Client: Which surface of the target does this nanobody cover? The target is the BRCT domain of Thermus thermophilus DNA ligase: KGGEALKGLTFVITGELSRPREEVKALLRRLGAKVTDSVSRKTSYLVVGENPGSKLEKARALGVPTLTEEELYRLLEARTGKKAEELV

The starting nanobody is: EVQLVESGGGLVQPGGSLRLSCAASGFTDGPLLEYWVRQAPGKGLEWVSEINAELGTPKYPDSVKGRFTISRDNAKNTLYLQMNSLRPEDTAVYYCAKTVFTGDGPVLQYRGQGTLVTVSS

A model of the two together, with the target as the first chain:
């Protein structure tokens, strides 16, 4: 149930987040998402932290949606119906 | 049948305004992203604006921030780009586009035919 909220979505993370990357990746996977290291045409969202590298430019070129870390948690709240504090 | 149809382009003087529209039809899944890109003569595609379909949050590059506004009308399934304070360097073919989630398969990109905006005296 909760592990299905992001089913079929693929995430890539770039830059530095306020939370450890591995914690964010684990959360996304627990909710059913795939997390990969490279932006591709299969990428659903690029999560953009501080000092993003070339992945941001690639996402723009491929039409991959970007999310700030704050926007990521807003998306998760919308899909799960839970507050971000409850998901972590 | 999926269609994206742009309109609203034309010739305008520097400092002028245009409103581009993009009517969408035939989509069965909701989009992940709705966006505008442009291609100036002899140049590659440049990202101009995007709006996250789930969050509704607009984003812009510095080159157009404060001058361009993306919006949508959900009832009409239409995406808009309001372009103010136009400059000669804004001359380009403008394309609306959607990125759509297909479930387990690839994320699909759709792009319209384009509408020409010419900013010249």
């Amino acid at each position: 149930k909760g592990g299905e909220a992001l089913k079929g979505l693929t995430f890539v993370i770039t830059g530095e987040l306020s939370r450890p990357r591995e914690e964010v990746k684990a959360l996304l996977r627990r909710l059913g998402a795939k997390v990969t290291d490279s932006v591709s045409r299969k990428t659903s969202y690029l999560v953009v932290g501080e000092n993003p590298g070339s992945k941001l430019e690639k996402a723009r070129a491929l039409g991959v949606p970007t999310l700030t870390e704050e926007e990521l948690y807003r998306l998760l709240e919308a899909r799960t119906g839970k507050k971000a504090e409850e998901l972590v | 049948e999926v269609q994206l149809v742009e309109s609203g382009g034309g010739l305008v003087q520097p400092g002028g305004s245009l409103r581009l529209s993009c009517a969408a039809s035939g989509f069965t899944d909701g989009p992940l992203l709705e966006y505008w890109v442009r291609q100036a003569p002899g140049k590659g595609l440049e990202w101009v604006s995007e709006i996250n379909a789930e969050l509704g949050t607009p984003k812009y590059p510095d080159s157009v921030k404060g001058r361009f506004t993306i919006s949508r009308d959900n009832a009409k399934n239409t995406l808009y780009l309001q372009m103010n304070s136009l400059r000669p360097e804004d001359t380009a073919v403008y394309y609306c586009a959607k990125t759509v989630f297909t479930g387990d398969g690839p994320v699909l990109q759709y792009r319209g035919q384009g509408t020409l905006v010419t900013v010249s005296s």

Consultant: It covers the target's G63–T68 loop, the flanking helices bearing R60 and E71–R79, and patches around G8 and S44. Numbering is sequential along each chain, not an antibody scheme. All structures and binding effects here are computed rather than measured.

Client: What does the first trial, L55N in CDR2, do?

Consultant: The modelled interaction gets far weaker. Binder L55 rests against target E71, R74 and L75; with asparagine, no reliable pose emerges. A small polar amide probably cannot replace that nonpolar packing.

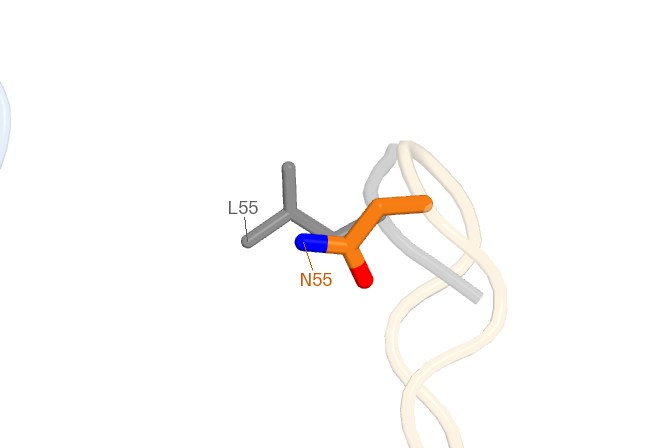
L55N, with the old binder laid onto the new pose, shows the old side chain in gray and the new in orange; target residues, otherwise blue, are too distant to draw. The close-ups each come from a single predicted structure, whose polar contacts are dashed; the text goes by what most predictions agree on, which may be fewer bonds.

Client: And Q109T in CDR3?

Consultant: It comes out level, so the starting design remains the current lead. Glutamine hydrogen-bonds to the backbone of target L62, whereas threonine only grazes that residue. Binder L55 also loses target R74.

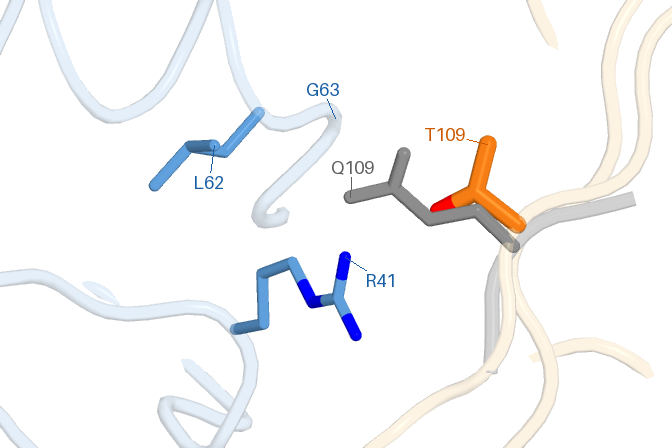
Q109T is shown with target R41, L62 and G63.

Client: What about L32S in CDR1?

Consultant: The calculation strongly disfavors it. Leucine lies against target S44, and the serine variant has no dependable placement, suggesting that nonpolar bulk helps seat this loop.

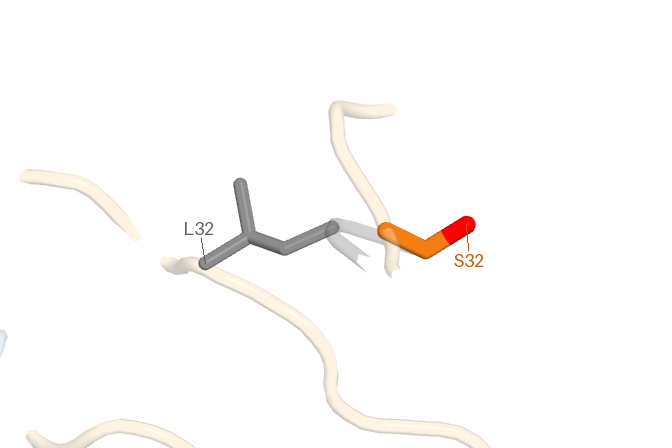
L32S is shown with the old binder laid onto the new pose and no target residue in range.

Client: Next door, L33Y?

Consultant: It probably falls behind in the prediction. Leucine touches target P65; tyrosine adds G63, V64 and a hydrogen bond to R60. Those extra contacts don't explain the apparent setback.

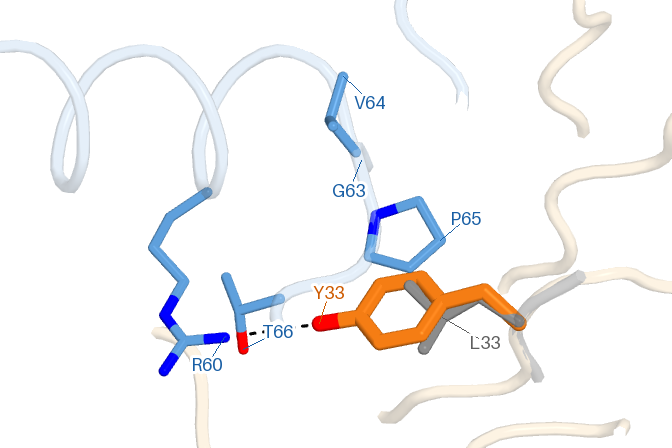
L33Y is shown with target R60 and G63–T66.

Client: How does P58T in CDR2 fare?

Consultant: The modelled interaction gets stronger, making this the current lead. Neither residue touches the target consistently, so contacts offer no explanation. Removing proline's backbone constraint may help neighboring residues settle.

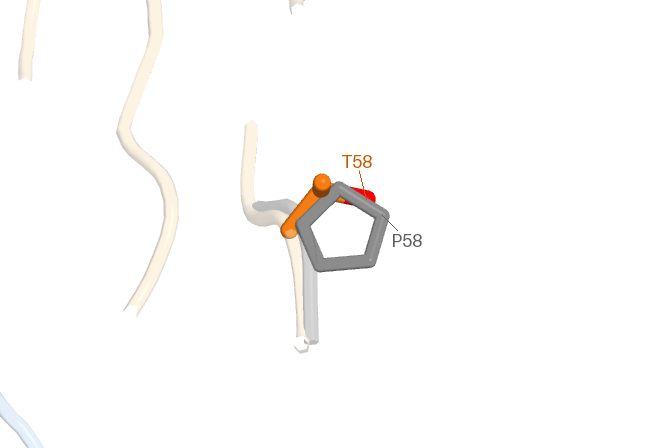
P58T is shown with no target residue near enough to draw.

Client: And T57R beside it?

Consultant: It comes out far behind in the prediction. Threonine hydrogen-bonds to target E71, while arginine leaves the binder's placement uncertain. Despite its complementary charge, it may be too long for this spot.

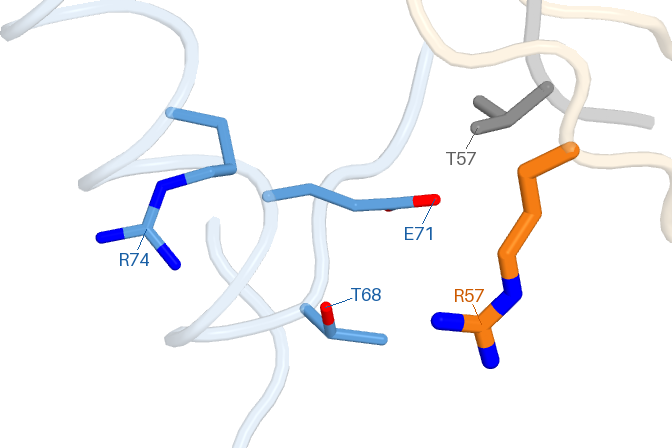
T57R is shown with target T68, E71 and R74.

Client: What happens with F101I in CDR3?

Consultant: The modelled interaction gets weaker. Phenylalanine covers target G8 and L9; isoleucine meets S44 and Y45 instead, and the pose shifts. CDR2 gains contacts, but binder L32, Y35 and W47 lose target S44, G63 and R60, respectively. The ring may help hold the binder's orientation.

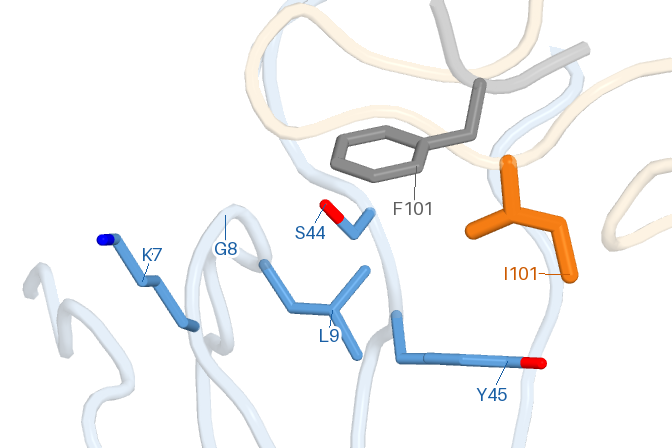
F101I is shown with target G8, L9, S44 and Y45.

Client: What about Q109T again, now on the P58T design?

Consultant: The prediction is essentially unchanged, and Q109 stays. Here glutamine hydrogen-bonds to target R41, and threonine to the L62 backbone. Binder V107 gains contacts with target R41 and S44, without net benefit.

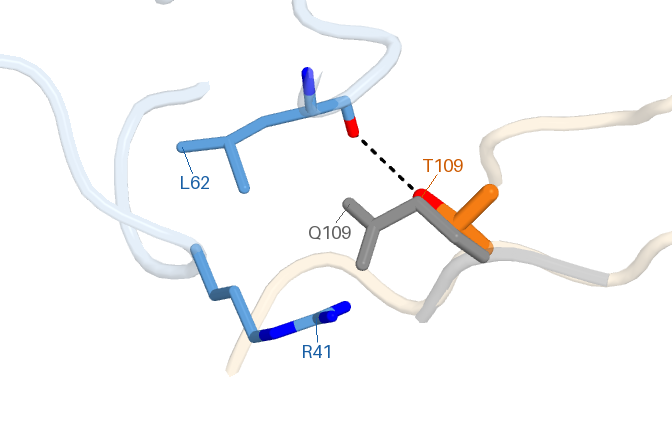
Q109T is shown with target R41 and L62.

Client: And Y35H+E50Q, spanning CDR1 and CDR2?

Consultant: The pair is disfavored by the calculation. Histidine keeps little of tyrosine's packing against target G63, and neutral glutamine gives up the salt bridge to target R60. Binder K59 also loses a hydrogen bond to target T66. New CDR3 contacts apparently don't compensate, and neither change can be blamed alone.

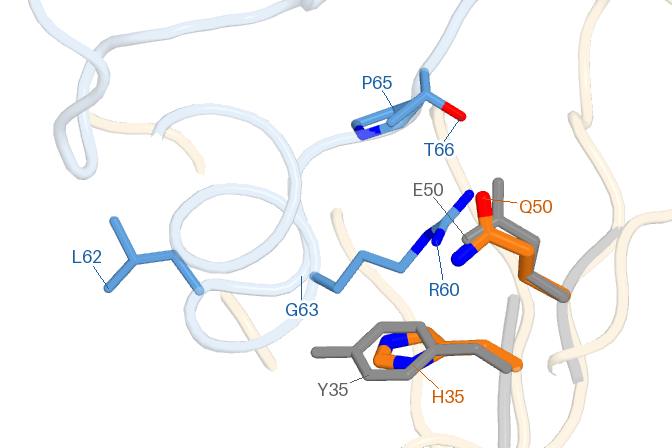
Y35H+E50Q is shown with target R60, G63, P65 and T66.

Client: What does N52L in CDR2 do?

Consultant: It comes out ahead in the prediction and is carried forward. Asparagine only brushes target Y45, T66 and L67, whereas leucine packs against L67, plausibly a better hydrophobic match. Binder L32, E54 and V107 also gain contacts, though K59 loses a hydrogen bond.

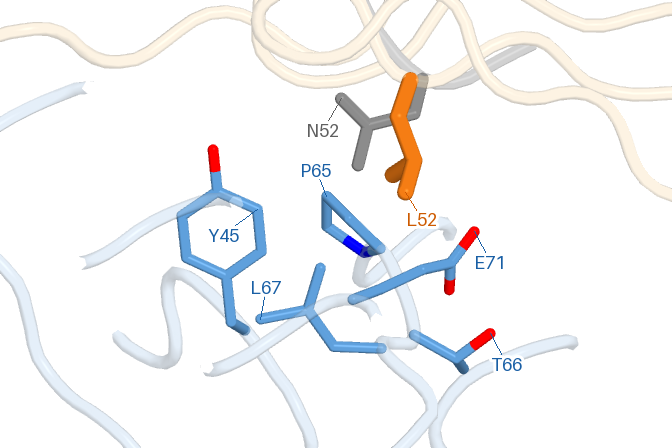
N52L is shown with target Y45, P65–L67 and E71.

Client: How about G30E+L33N in CDR1?

Consultant: The calculation favors the pair, and both join the current lead. Binder position 30 makes no lasting contact either way, and position 33 keeps touching target P65. Binder E50 gains hydrogen bonds to target T66 and its backbone, which may contribute, but neither change earns separate credit.

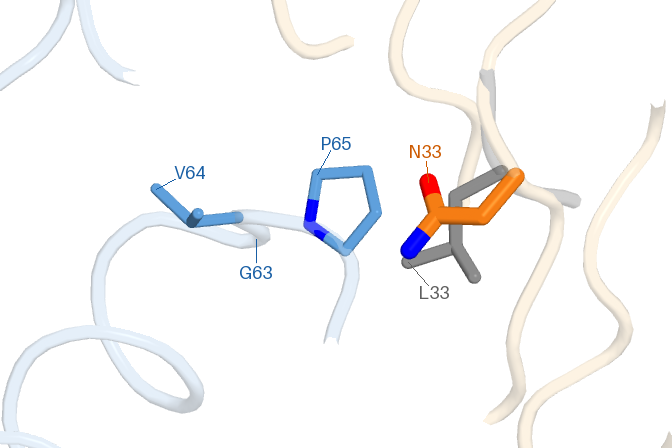
L33N is shown with target G63, V64 and P65.

Client: And T99F+Q109D in CDR3?

Consultant: The calculation finds little difference, so neither is kept. Binder T99 and Q109 hydrogen-bond to the target backbone at G63 and L62. Phenylalanine instead lies across target G63–P65, while aspartate makes only glancing contact. Added packing may offset the lost bonds.

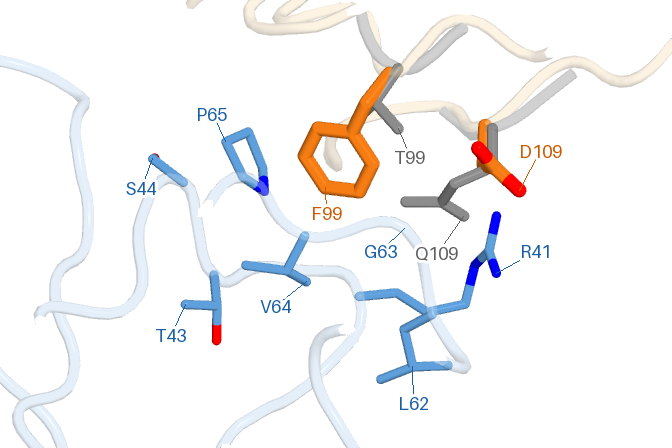
T99F+Q109D is shown with target R41 and L62–P65.

Client: What does T57H do?

Consultant: The modelled interaction holds steady, and threonine stays. Histidine preserves the hydrogen bond to target E71 and also packs against it. Compared with arginine, it suggests that some extra bulk is tolerated if that bond survives.

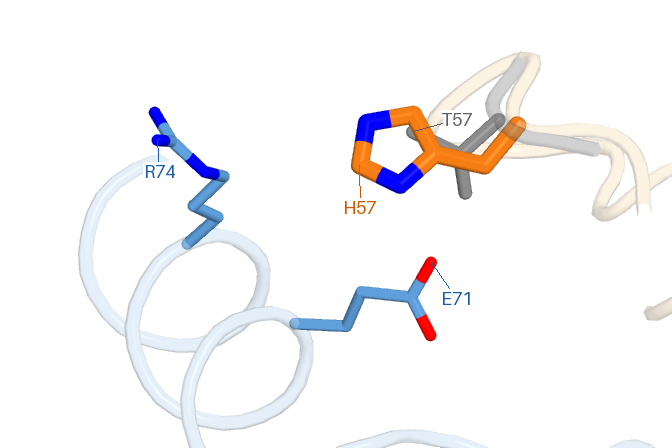
T57H is shown with target E71 and R74.

Client: What about N33L+Q109P?

Consultant: Together they come out behind in the prediction. The restored leucine still touches target P65. Proline rests on target L62 but cannot donate glutamine's hydrogen bond. Although CDR3 gains contacts with target K42 and T43, binder E50 loses its bonds to target T66, and binder L32 leaves target S44. Either change could be responsible.

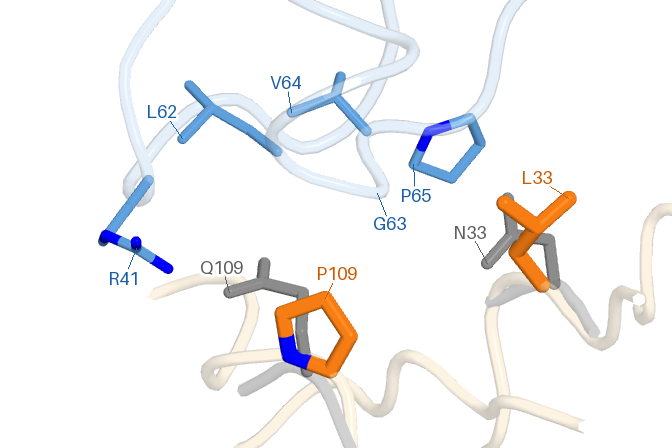
N33L+Q109P is shown with target R41 and L62–P65.

Client: And L55V?

Consultant: The modelled interaction weakens. Valine keeps target R74 and L75 but loses E71. It is still hydrophobic, but seems too short to span this helix face.

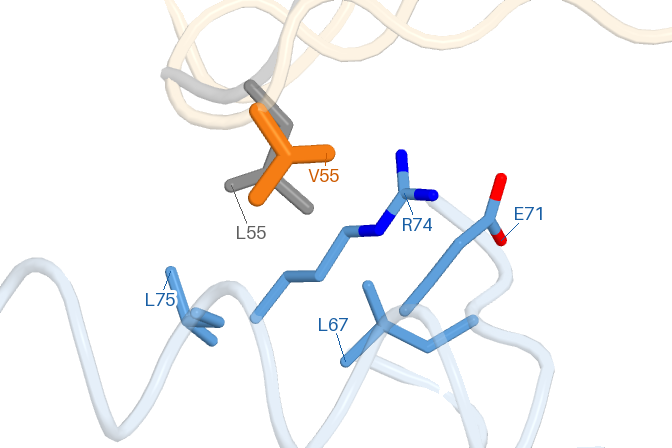
L55V is shown with target L67, E71, R74 and L75.

Client: How does E50D+E54Q in CDR2 fare?

Consultant: It roughly ties in the prediction and isn't kept. Aspartate retains the salt bridge to target R60 but drops the T66 hydrogen bonds, so those may be dispensable. Glutamine replaces the salt bridge to target R79 with a hydrogen bond and still lies against L75.

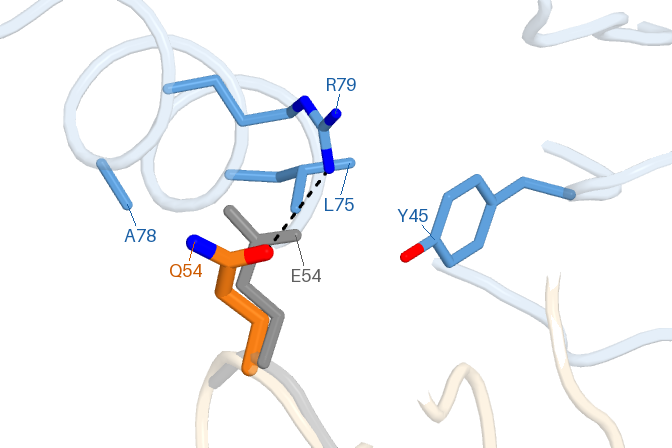
E54Q is shown with target Y45, L75, A78 and R79.

Client: And L52N+L55I?

Consultant: The calculation disfavors it. Binder position 52 makes only light contact either way in this comparison, while isoleucine keeps target E71 and L75 but loses R74. Hydrogen bonds appear elsewhere, but binder T57 loses its bond to target E71. Undoing N52L plausibly costs something, so isoleucine's own effect is unresolved.

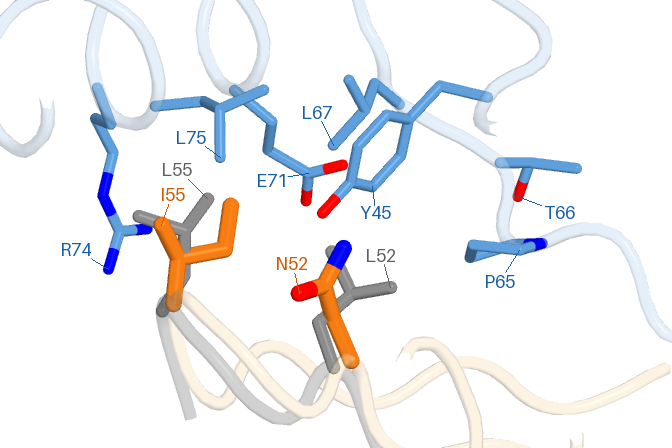
L52N+L55I is shown with target Y45, L67, E71, R74 and L75.

Client: Which design is best overall?

Consultant: The one carrying G30E+L33N+N52L+P58T. It comes out far ahead of the start in the prediction, with a confidently modelled interface: EVQLVESGGGLVQPGGSLRLSCAASGFTDEPLNEYWVRQAPGKGLEWVSEILAELGTTKYPDSVKGRFTISRDNAKNTLYLQMNSLRPEDTAVYYCAKTVFTGDGPVLQYRGQGTLVTVSS

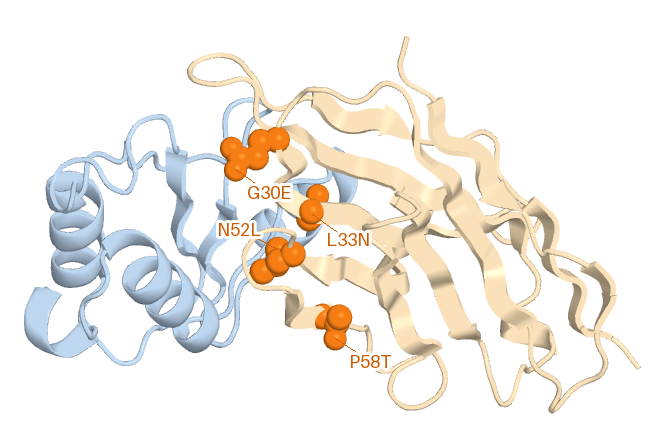
The final complex shows the target in pale blue, the binder in pale orange and the changed side chains as orange spheres.

Client: So what does this target want from a binder?

Consultant: The predictions favor well-fitted nonpolar side chains: binder L55 against target E71, R74 and L75, binder L32 against target S44, Y45 and P65, binder L52 near target L67, and the binder's F101 ring over target G8 and L9.

Around these, they favor a compact hydrogen-bonding residue at binder 57 facing target E71, which also pairs with binder K59. They support keeping an acid at binder 50 opposite target R60 together with binder Y35 on target G63. They also prefer threonine to proline at binder 58, and the binder pair E30 and N33, although positions 30 and 58 make no steady contact.

Binder positions 54, 99 and 109 tolerate some alternatives in the combinations tried. The calculations argue against small polar residues at binder 32 or 55, valine at 55, arginine at 57, isoleucine at 101 and probably tyrosine at 33. Extra contacts alone do not ensure stronger predicted binding.